# Antibody variants against an Apibacter DUF1508 protein

The target is a DUF1508 domain-containing protein from Apibacter: MFEIFKDKEGAFFFRLKEKNGQIILESDGYTQKTNCQKGISSVKRNSKNEDRFEVKQASNKKWMFSLKSGNGQLVGTSSYFDSETDAKNGVRTVMKTAPVSETVDLSK

The starting binder is an antibody Fv: VH: QVQLVQSGAEVKKPGASVKVSCKAFGYTFLRYLMHWVRQAPGQGLEWVGWILPRFDWEKYAQKFQGRVTMTRDTSISTAYMELSRLRSDDTAVYYCARMSLNVESHPHPVWGQGTMVTVSS VL: DIQMTQSPSSVSASVGDRVTIACRASQDHNVIVNWYQQRPGKAPQLLIYADSNLDSGVPSRFSGSGSGTDFTLTINSLQPEDFATYYCQQSNMDGSTFGGGTKLEIK

Predicted starting complex, target first:
């Protein structure tokens, strides 16, 4: 499930949650909600292509992945994972769930 | 209210290193890319690199690869750019800037005030 | 790195003129272009993002167009406040590059 929310400066963000409530993918900030909604649509399109994901190790030795568009634009970043295998499983989860996930707008 | 405050001007000799800081206020530091851009006196803009503070994940312009290191301290919402083996043509104003790499993620760009780094023999 | 070749390096024009500034990218894929205005002594300000979209508050006399390797910024009906230097910037996850700049001088 995608959620749209605002931070303290009023910027719009989205996050993708698993069934257990764990956040698996997050955006950076959008000044307009409509652009945030376009960002969610971009995740749905680009998550269908495994080549659009990059798995890497962060400086704290945990793992993460990013999702990019066909034009090389950063579309979202994952949460932390304890292993490369867990991060790769997270990629597969996003590929399966993002295209069919509903959106809840929490930014009212 | 959103602002980026940079460290003060620096004068360095060739061969030295400089480390410029950029402290963020009024926004979620971890969730936005931080770019570093420089401008030599009377010259154009030159991209140095970016860092994503959440992951300490960075990319550098090829020209600076091997000489630049971008880091951050998330506990004080501060980004850093260190440039080593300085040359006279590194003399420039160095800016930090919150900019987006996503066409739909379009926050109004926020620039630091700039840090003049002068490299002279 | 993608190279951005910007032209002209300077232009003189009168109030009311139409001015066109061009950028050419060194490759025809993975190129998205932003345009900035910079006044003397000031930080750059975004005008156009993602080739053709106006940033909030930018006057409609500014427009951006292009695709592939060729991108343009057009100022219709030049105003005195448009005296500045203009930069194109390509940007993607692998990095960013600015064009060399175009100084616009009002006659």
């Amino acid at each position: 499930m995608f959620e749209i929310f605002k931070d303290k400066e009023g910027a719009f963000f989205f996050r993708l949650k698993e069934k257990n409530g764990q956040i698996i993918l997050e955006s950076d900030g959008y000044t307009q909600k409509t652009n945030c909604q376009k960002g969610i649509s971009s995740v749905k399109r680009n998550s269908k292509n495994e080549d659009r994901f990059e798995v890497k190790q962060a400086s704290n030795k945990k793992w993460m992945f990013s999702l990019k568009s066909g034009n090389g634009q950063l579309v979202g970043t994952s949460s932390y994972f304890d292993s490369e295998t867990d991060a790769k499983n997270g990629v597969r989860t996003v590929m399966k769930t993002a295209p069919v996930s509903e959106t809840v707008d929490l930014s009212k | 209210q959103v602002q980026l405050v940079q460290s003060g001007a620096e004068v360095k000799k060739p061969g030295a290193s400089v480390k410029v800081s950029c402290k963020a206020f009024g926004y979620t530091f971890l969730r936005y890319l931080m770019h570093w851009v420089r401008q030599a006196p009377g010259q154009g803009l030159e991209w140095v690199g970016w860092i994503l503070p959440r992951f300490d994940w960075e990319k550098y312009a090829q020209k600076f690869q091997g000489r630049v290191t971008m880091t951050r301290d998330t506990s004080i919402s501060t980004a850093y750019m260190e440039l080593s083996r300085l040359r006279s043509d590194d003399t420039a104003v160095y800016y930090c800037a919150r900019m987006s790499l996503n066409v739909e993620s379009h926050p109004h760009p926020v620039w630091g005030q700039g840090t003049m780094v002068t490299v002279s023999s | 790195d993608i190279q951005m070749t910007q032209s002209p390096s300077s232009v003189s024009a009168s109030v009311g003129d139409r001015v066109t500034i061009a950028c050419r990218a060194s490759q025809d894929h993975n190129v998205i272009v932003n345009w900035y205005q910079q006044r003397p002594g000031k930080a750059p300000q975004l005008l156009i993002y993602a080739d053709s979209n106006l940033d909030s508050g930018v006057p409609s006399r500014f427009s951006g167009s292009g695709s592939g390797t060729d991108f343009t910024l057009t100022i219709n009906s030049l105003q005195p406040e448009d005296f500045a230097t203009y930069y194109c910037q390509q940007s993607n996850m692998d990095g960013s590059t600015f064009g060399g700049g175009t100084k616009l001088e009002i006659k």

HC and LC mark the antibody's heavy and light chains, each numbered sequentially. All structures are predicted, and each mutation's effect is inferred from the computed interface, not measured.

## The site

The site spans target strands, loops and part of a helix. The HC meets aromatic Phe13, acidic Asp7, Glu9, Glu26 and Asp28, and a patch around Met64 and Tyr80. The LC covers the target loop from Asn71 to Leu74. Each candidate is compared with the incumbent, the best design so far.

## LC N30L

With LC N30L, the modelled interaction is essentially unchanged, and the incumbent stays. In CDR-L1, asparagine rests against target Asn71, whereas the similarly sized but nonpolar leucine only grazes it. That contact appears to contribute little.

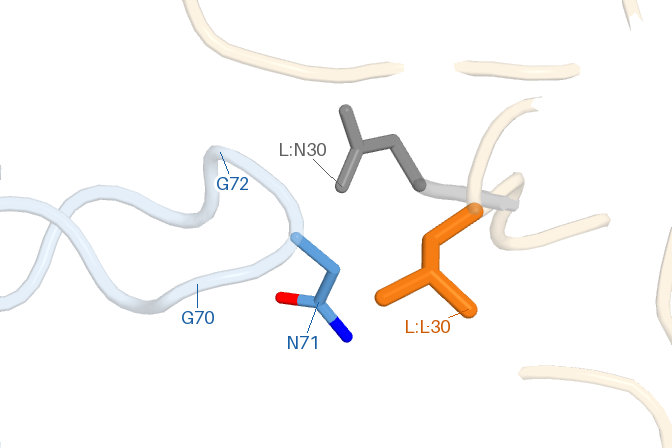
LC N30L, with the old side chain gray, the new one orange, and target Gly70, Asn71 and Gly72 blue. Dashes in these pictures mark polar contacts in a single prediction; some don't hold up in repeat predictions, and the text doesn't count them.

## LC N92Y

LC N92Y makes the modelled interaction much weaker and is dropped. The CDR-L3 asparagine lies against target Gly72; tyrosine gives this up and only brushes Asn71. LC Ile32 also loses target Asn71, suggesting that the bulky ring unsettles the fit around this loop.

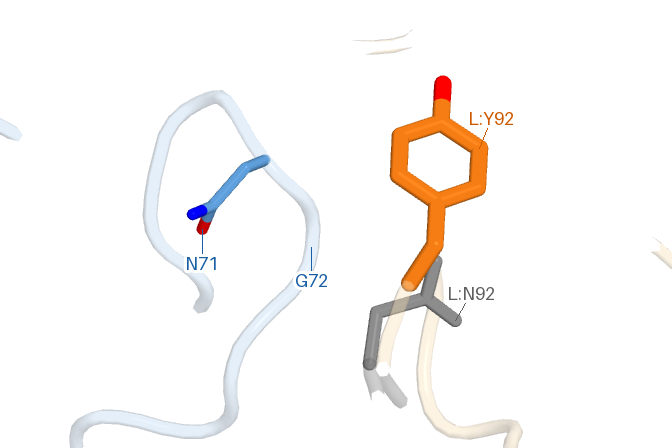
LC N92Y beside target Asn71 and Gly72.

## HC L101T

HC L101T leaves the modelled interaction about level, so leucine stays. Either side chain at this CDR-H3 position only skims target Gln73 and Leu74, which may be why a smaller, more polar residue is tolerated.

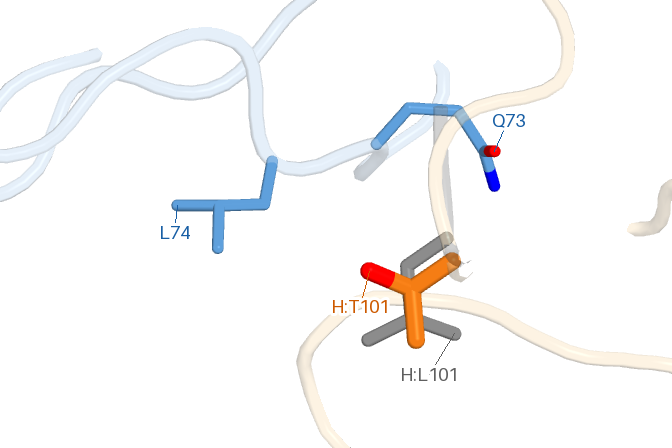
HC L101T near target Gln73 and Leu74.

## LC M93I

The modelled interaction gets stronger with LC M93I, and this candidate becomes the incumbent. In CDR-L3, methionine spreads across target Lys68, Gly72, Gln73 and Leu74. Isoleucine keeps the packing against Lys68 and Leu74 and the backbone hydrogen bond with Gly72. A less flexible hydrophobic side chain may suit this spot, though the contacts alone do not explain the gain.

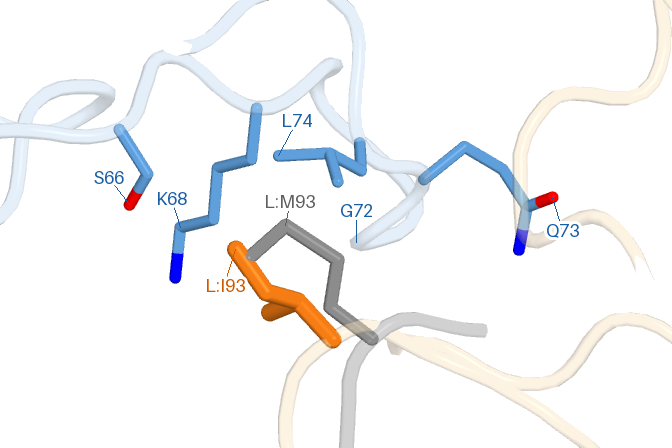
LC M93I among target Ser66, Lys68, Gly72, Gln73 and Leu74.

## HC R54Y

HC R54Y strengthens the modelled interaction and is carried forward. The CDR-H2 arginine forms a salt bridge with target Glu26 and hydrogen bonds to Thr77 and the Ser78 backbone. Tyrosine surrenders these, keeps the bond from its own backbone to target Tyr80, and settles against that residue. Aromatic packing plausibly outweighs polar bonds that must compete with water.

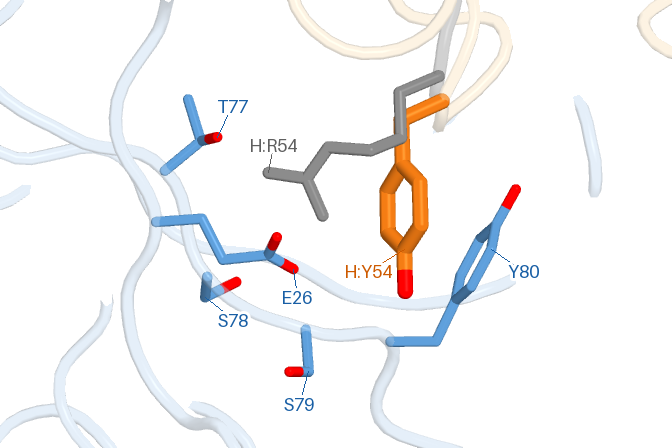
HC R54Y with target Glu26 and Thr77 through Tyr80.

## HC R31G

After HC R31G, the modelled interaction is far weaker, and the incumbent stands. The CDR-H1 arginine lies against target Phe13 and pairs its charge with Glu26. Glycine has no side chain for either role, a likely cause of the loss, although its complex is too uncertain for contacts to be described.

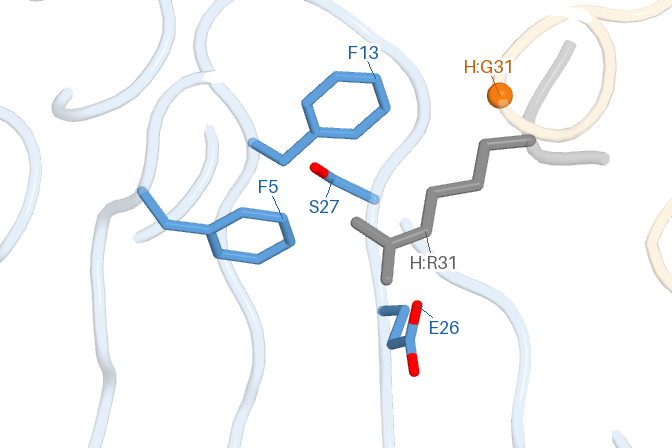
HC R31G with target Phe5, Phe13, Glu26 and Ser27.

## HC L33F

HC L33F sharply weakens the modelled interaction and is set aside. Leucine in CDR-H1 scarcely reaches target Leu74, while phenylalanine presses against it and HC Asn102 gains contacts there too. These additions do not explain the decline; the larger ring may strain the antibody's own loop packing.

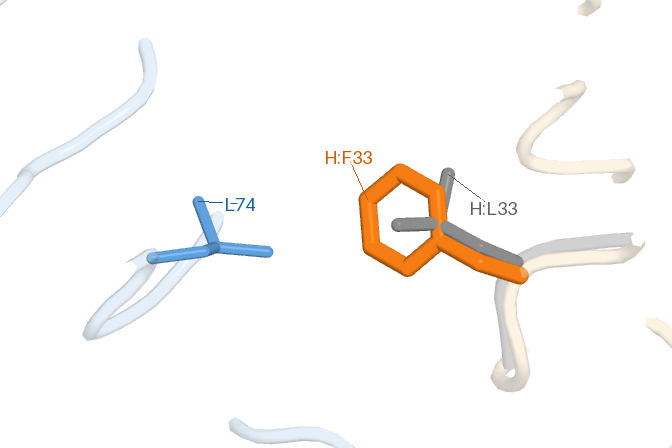
HC L33F beside target Leu74.

## HC S105G

HC S105G gives a stronger modelled interaction and joins the incumbent. The CDR-H3 serine touches target Tyr30 and shares a backbone hydrogen bond with Thr31; glycine makes no lasting target contact.

Elsewhere, HC Ser100 gains a hydrogen bond to the target Gly29 backbone, HC Thr28 gains one from its backbone to target Asp7, and HC Tyr27 meets target Glu9. Losses include the bonds from HC Leu101 to target Leu74 and from HC Asn102 to target Tyr30. Glycine's backbone freedom may let the loop seat differently.

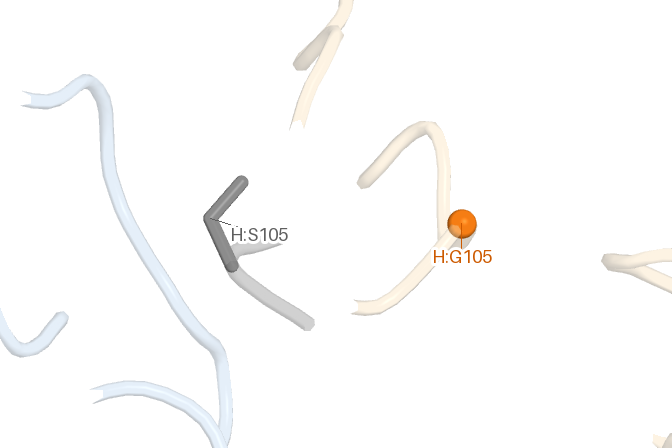
HC S105G, with the old binder overlaid on the new pose and no target residue near enough to draw.

## LC I32N

LC I32N makes little difference to the modelled interaction and is not retained. Isoleucine in CDR-L1 leans on target Gln73, while asparagine only brushes Gln73 and Asn71. Hydrophobic contact here seems dispensable.

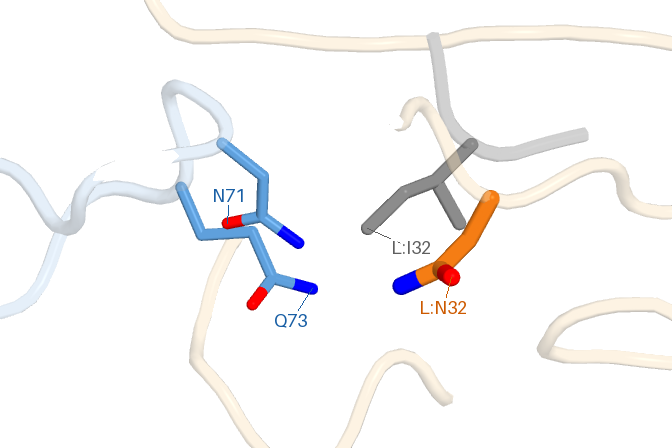
LC I32N near target Asn71 and Gln73.

## HC Y32F

The modelled interaction gets weaker with HC Y32F, so this CDR-H1 tyrosine remains. Both rings sit against target Phe13 and Gly29, leaving the loss unexplained by packing. The hydroxyl may suit the polar surroundings, although no specific bond to the target is evident.

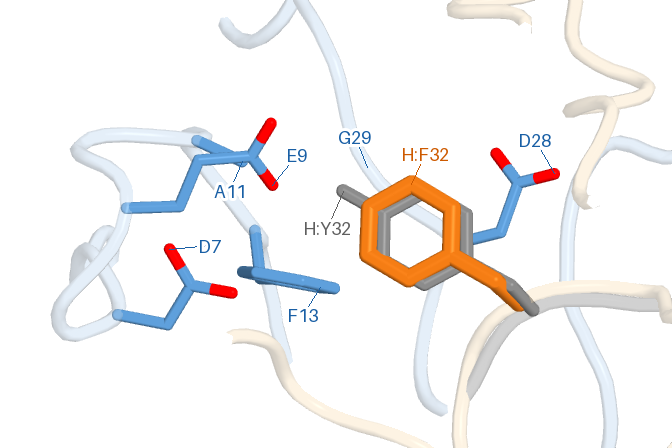
HC Y32F among target Asp7, Glu9, Phe13, Asp28 and Gly29.

## HC Y32I

HC Y32I greatly weakens the modelled interaction and is discarded. Isoleucine loses the ring's contact with target Phe13 and hardly reaches Asp28 and Gly29, while CDR-H3 rearranges its hydrogen bonds. Together with the milder loss for phenylalanine, this suggests that both ring and hydroxyl contribute.

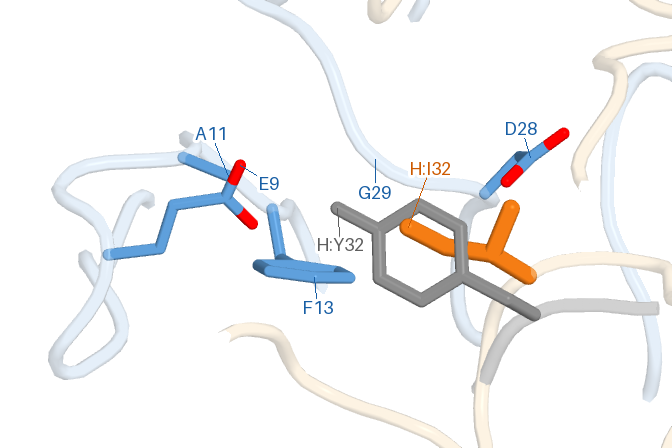
HC Y32I with target Glu9, Ala11, Phe13, Asp28 and Gly29.

## HC T28R

With HC T28R, the modelled interaction holds steady, and threonine stays. In CDR-H1, both residues contact target Asp7 and Phe13. Arginine trades the side-chain hydrogen bond to Asp7 for contact with target Phe5 and a salt bridge to Glu26, while HC Arg31 loses target Phe13. The gains and losses may cancel.

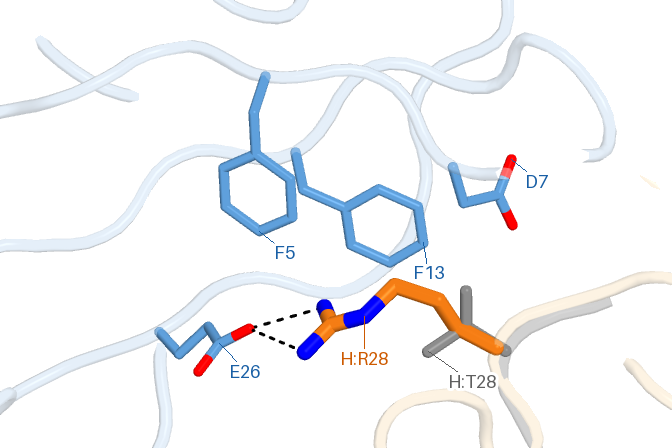
HC T28R among target Phe5, Asp7, Phe13 and Glu26.

## HC E104L

HC E104L leaves the modelled interaction much weaker and is rejected. The CDR-H3 glutamate hydrogen-bonds to target Asn35 and to both the backbone and side chain of Thr31. Leucine lies against target Tyr30, Asn35 and Lys38, but nonpolar contact apparently cannot replace those bonds.

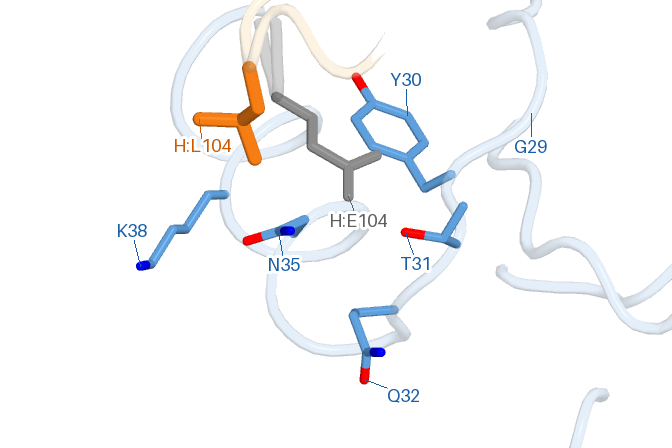
HC E104L beside target Tyr30, Thr31, Asn35 and Lys38.

## HC L101H

A far weaker modelled interaction follows HC L101H, and the incumbent is kept. Leucine now rests on target Leu74 and bonds through its backbone to Asp28. Histidine loses that bond and merely skims target Gln73 and Leu74, while CDR-H1 sheds contacts with target Asp7 and Glu9. Threonine is tolerated, albeit in the starting design, so the ring's shape may matter more than its polarity.

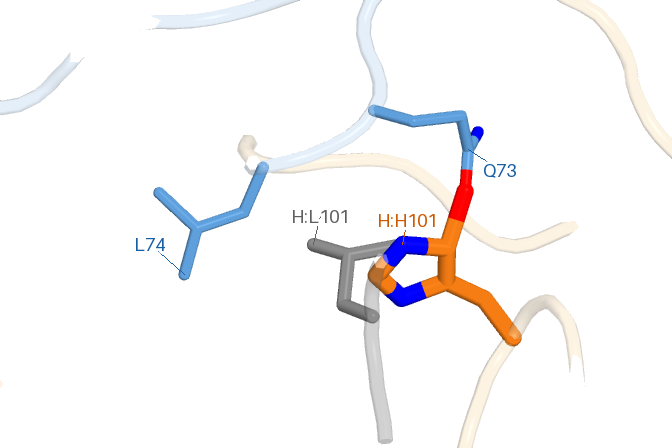
HC L101H near target Gln73 and Leu74, with the old binder overlaid on the new pose.

## HC E104Y

HC E104Y makes the modelled interaction far weaker, so glutamate remains. Tyrosine keeps contact with target Tyr30 and extends along Asn35, Lys38 and Gly39, hydrogen-bonding to Arg45 and, through its backbone, to Asn35. Like leucine, it abandons target Thr31 and removes a negative charge, suggesting that the carboxylate's particular bonds matter more than added reach.

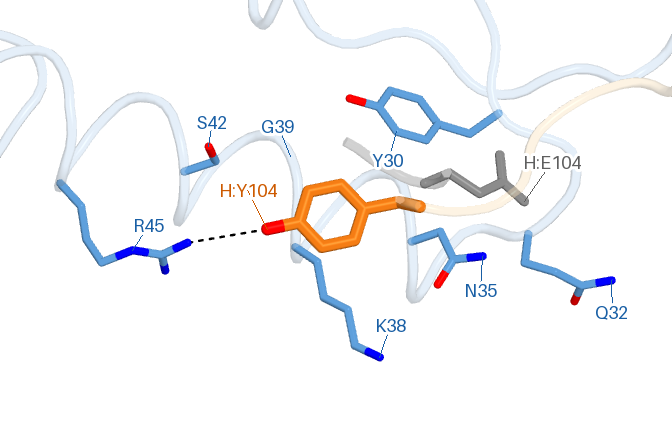
HC E104Y with target Tyr30, Asn35, Lys38, Gly39 and Arg45.

## The resulting design

The best design combines LC M93I, HC R54Y and HC S105G, and its modelled interaction is far stronger than that of the starting antibody.

Its sequence is: VH: QVQLVQSGAEVKKPGASVKVSCKAFGYTFLRYLMHWVRQAPGQGLEWVGWILPYFDWEKYAQKFQGRVTMTRDTSISTAYMELSRLRSDDTAVYYCARMSLNVEGHPHPVWGQGTMVTVSS VL: DIQMTQSPSSVSASVGDRVTIACRASQDHNVIVNWYQQRPGKAPQLLIYADSNLDSGVPSRFSGSGSGTDFTLTINSLQPEDFATYYCQQSNIDGSTFGGGTKLEIK

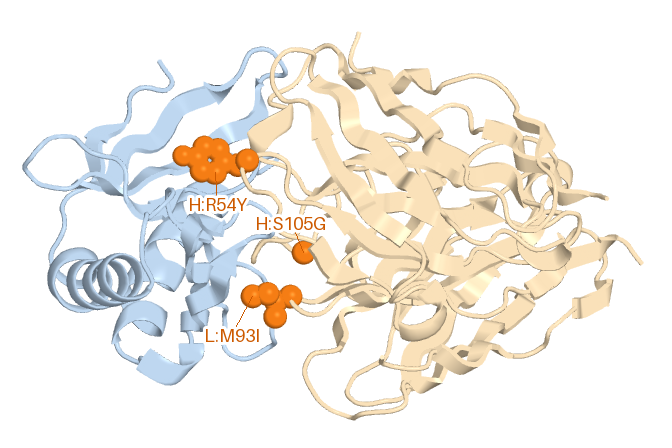
The whole final complex, with the target pale blue, the binder pale orange and side chains that differ from the start as orange spheres.

## What this target wants

The predictions favor HC Arg31 and Tyr32 over target Phe13, the first supplying a positive charge for target Glu26 and the second a hydroxyl-bearing ring. In CDR-H3, they favor glutamate at HC 104, bonded to target Thr31 and Asn35, with flexible glycine at HC 105. They also prefer tyrosine at HC 54 against target Tyr80, and branched, hydrophobic isoleucine at LC 93 against target Lys68 and Leu74.

LC 30, LC 32 and HC 28 tolerate the replacements tried, without predicted benefit. The models disfavor removing the HC 31 side chain, trimming HC Tyr32, exchanging HC Glu104 for leucine or tyrosine, and introducing the rings tested at LC 92, HC 33 and HC 101. Extra contact alone does not ensure a stronger predicted interaction.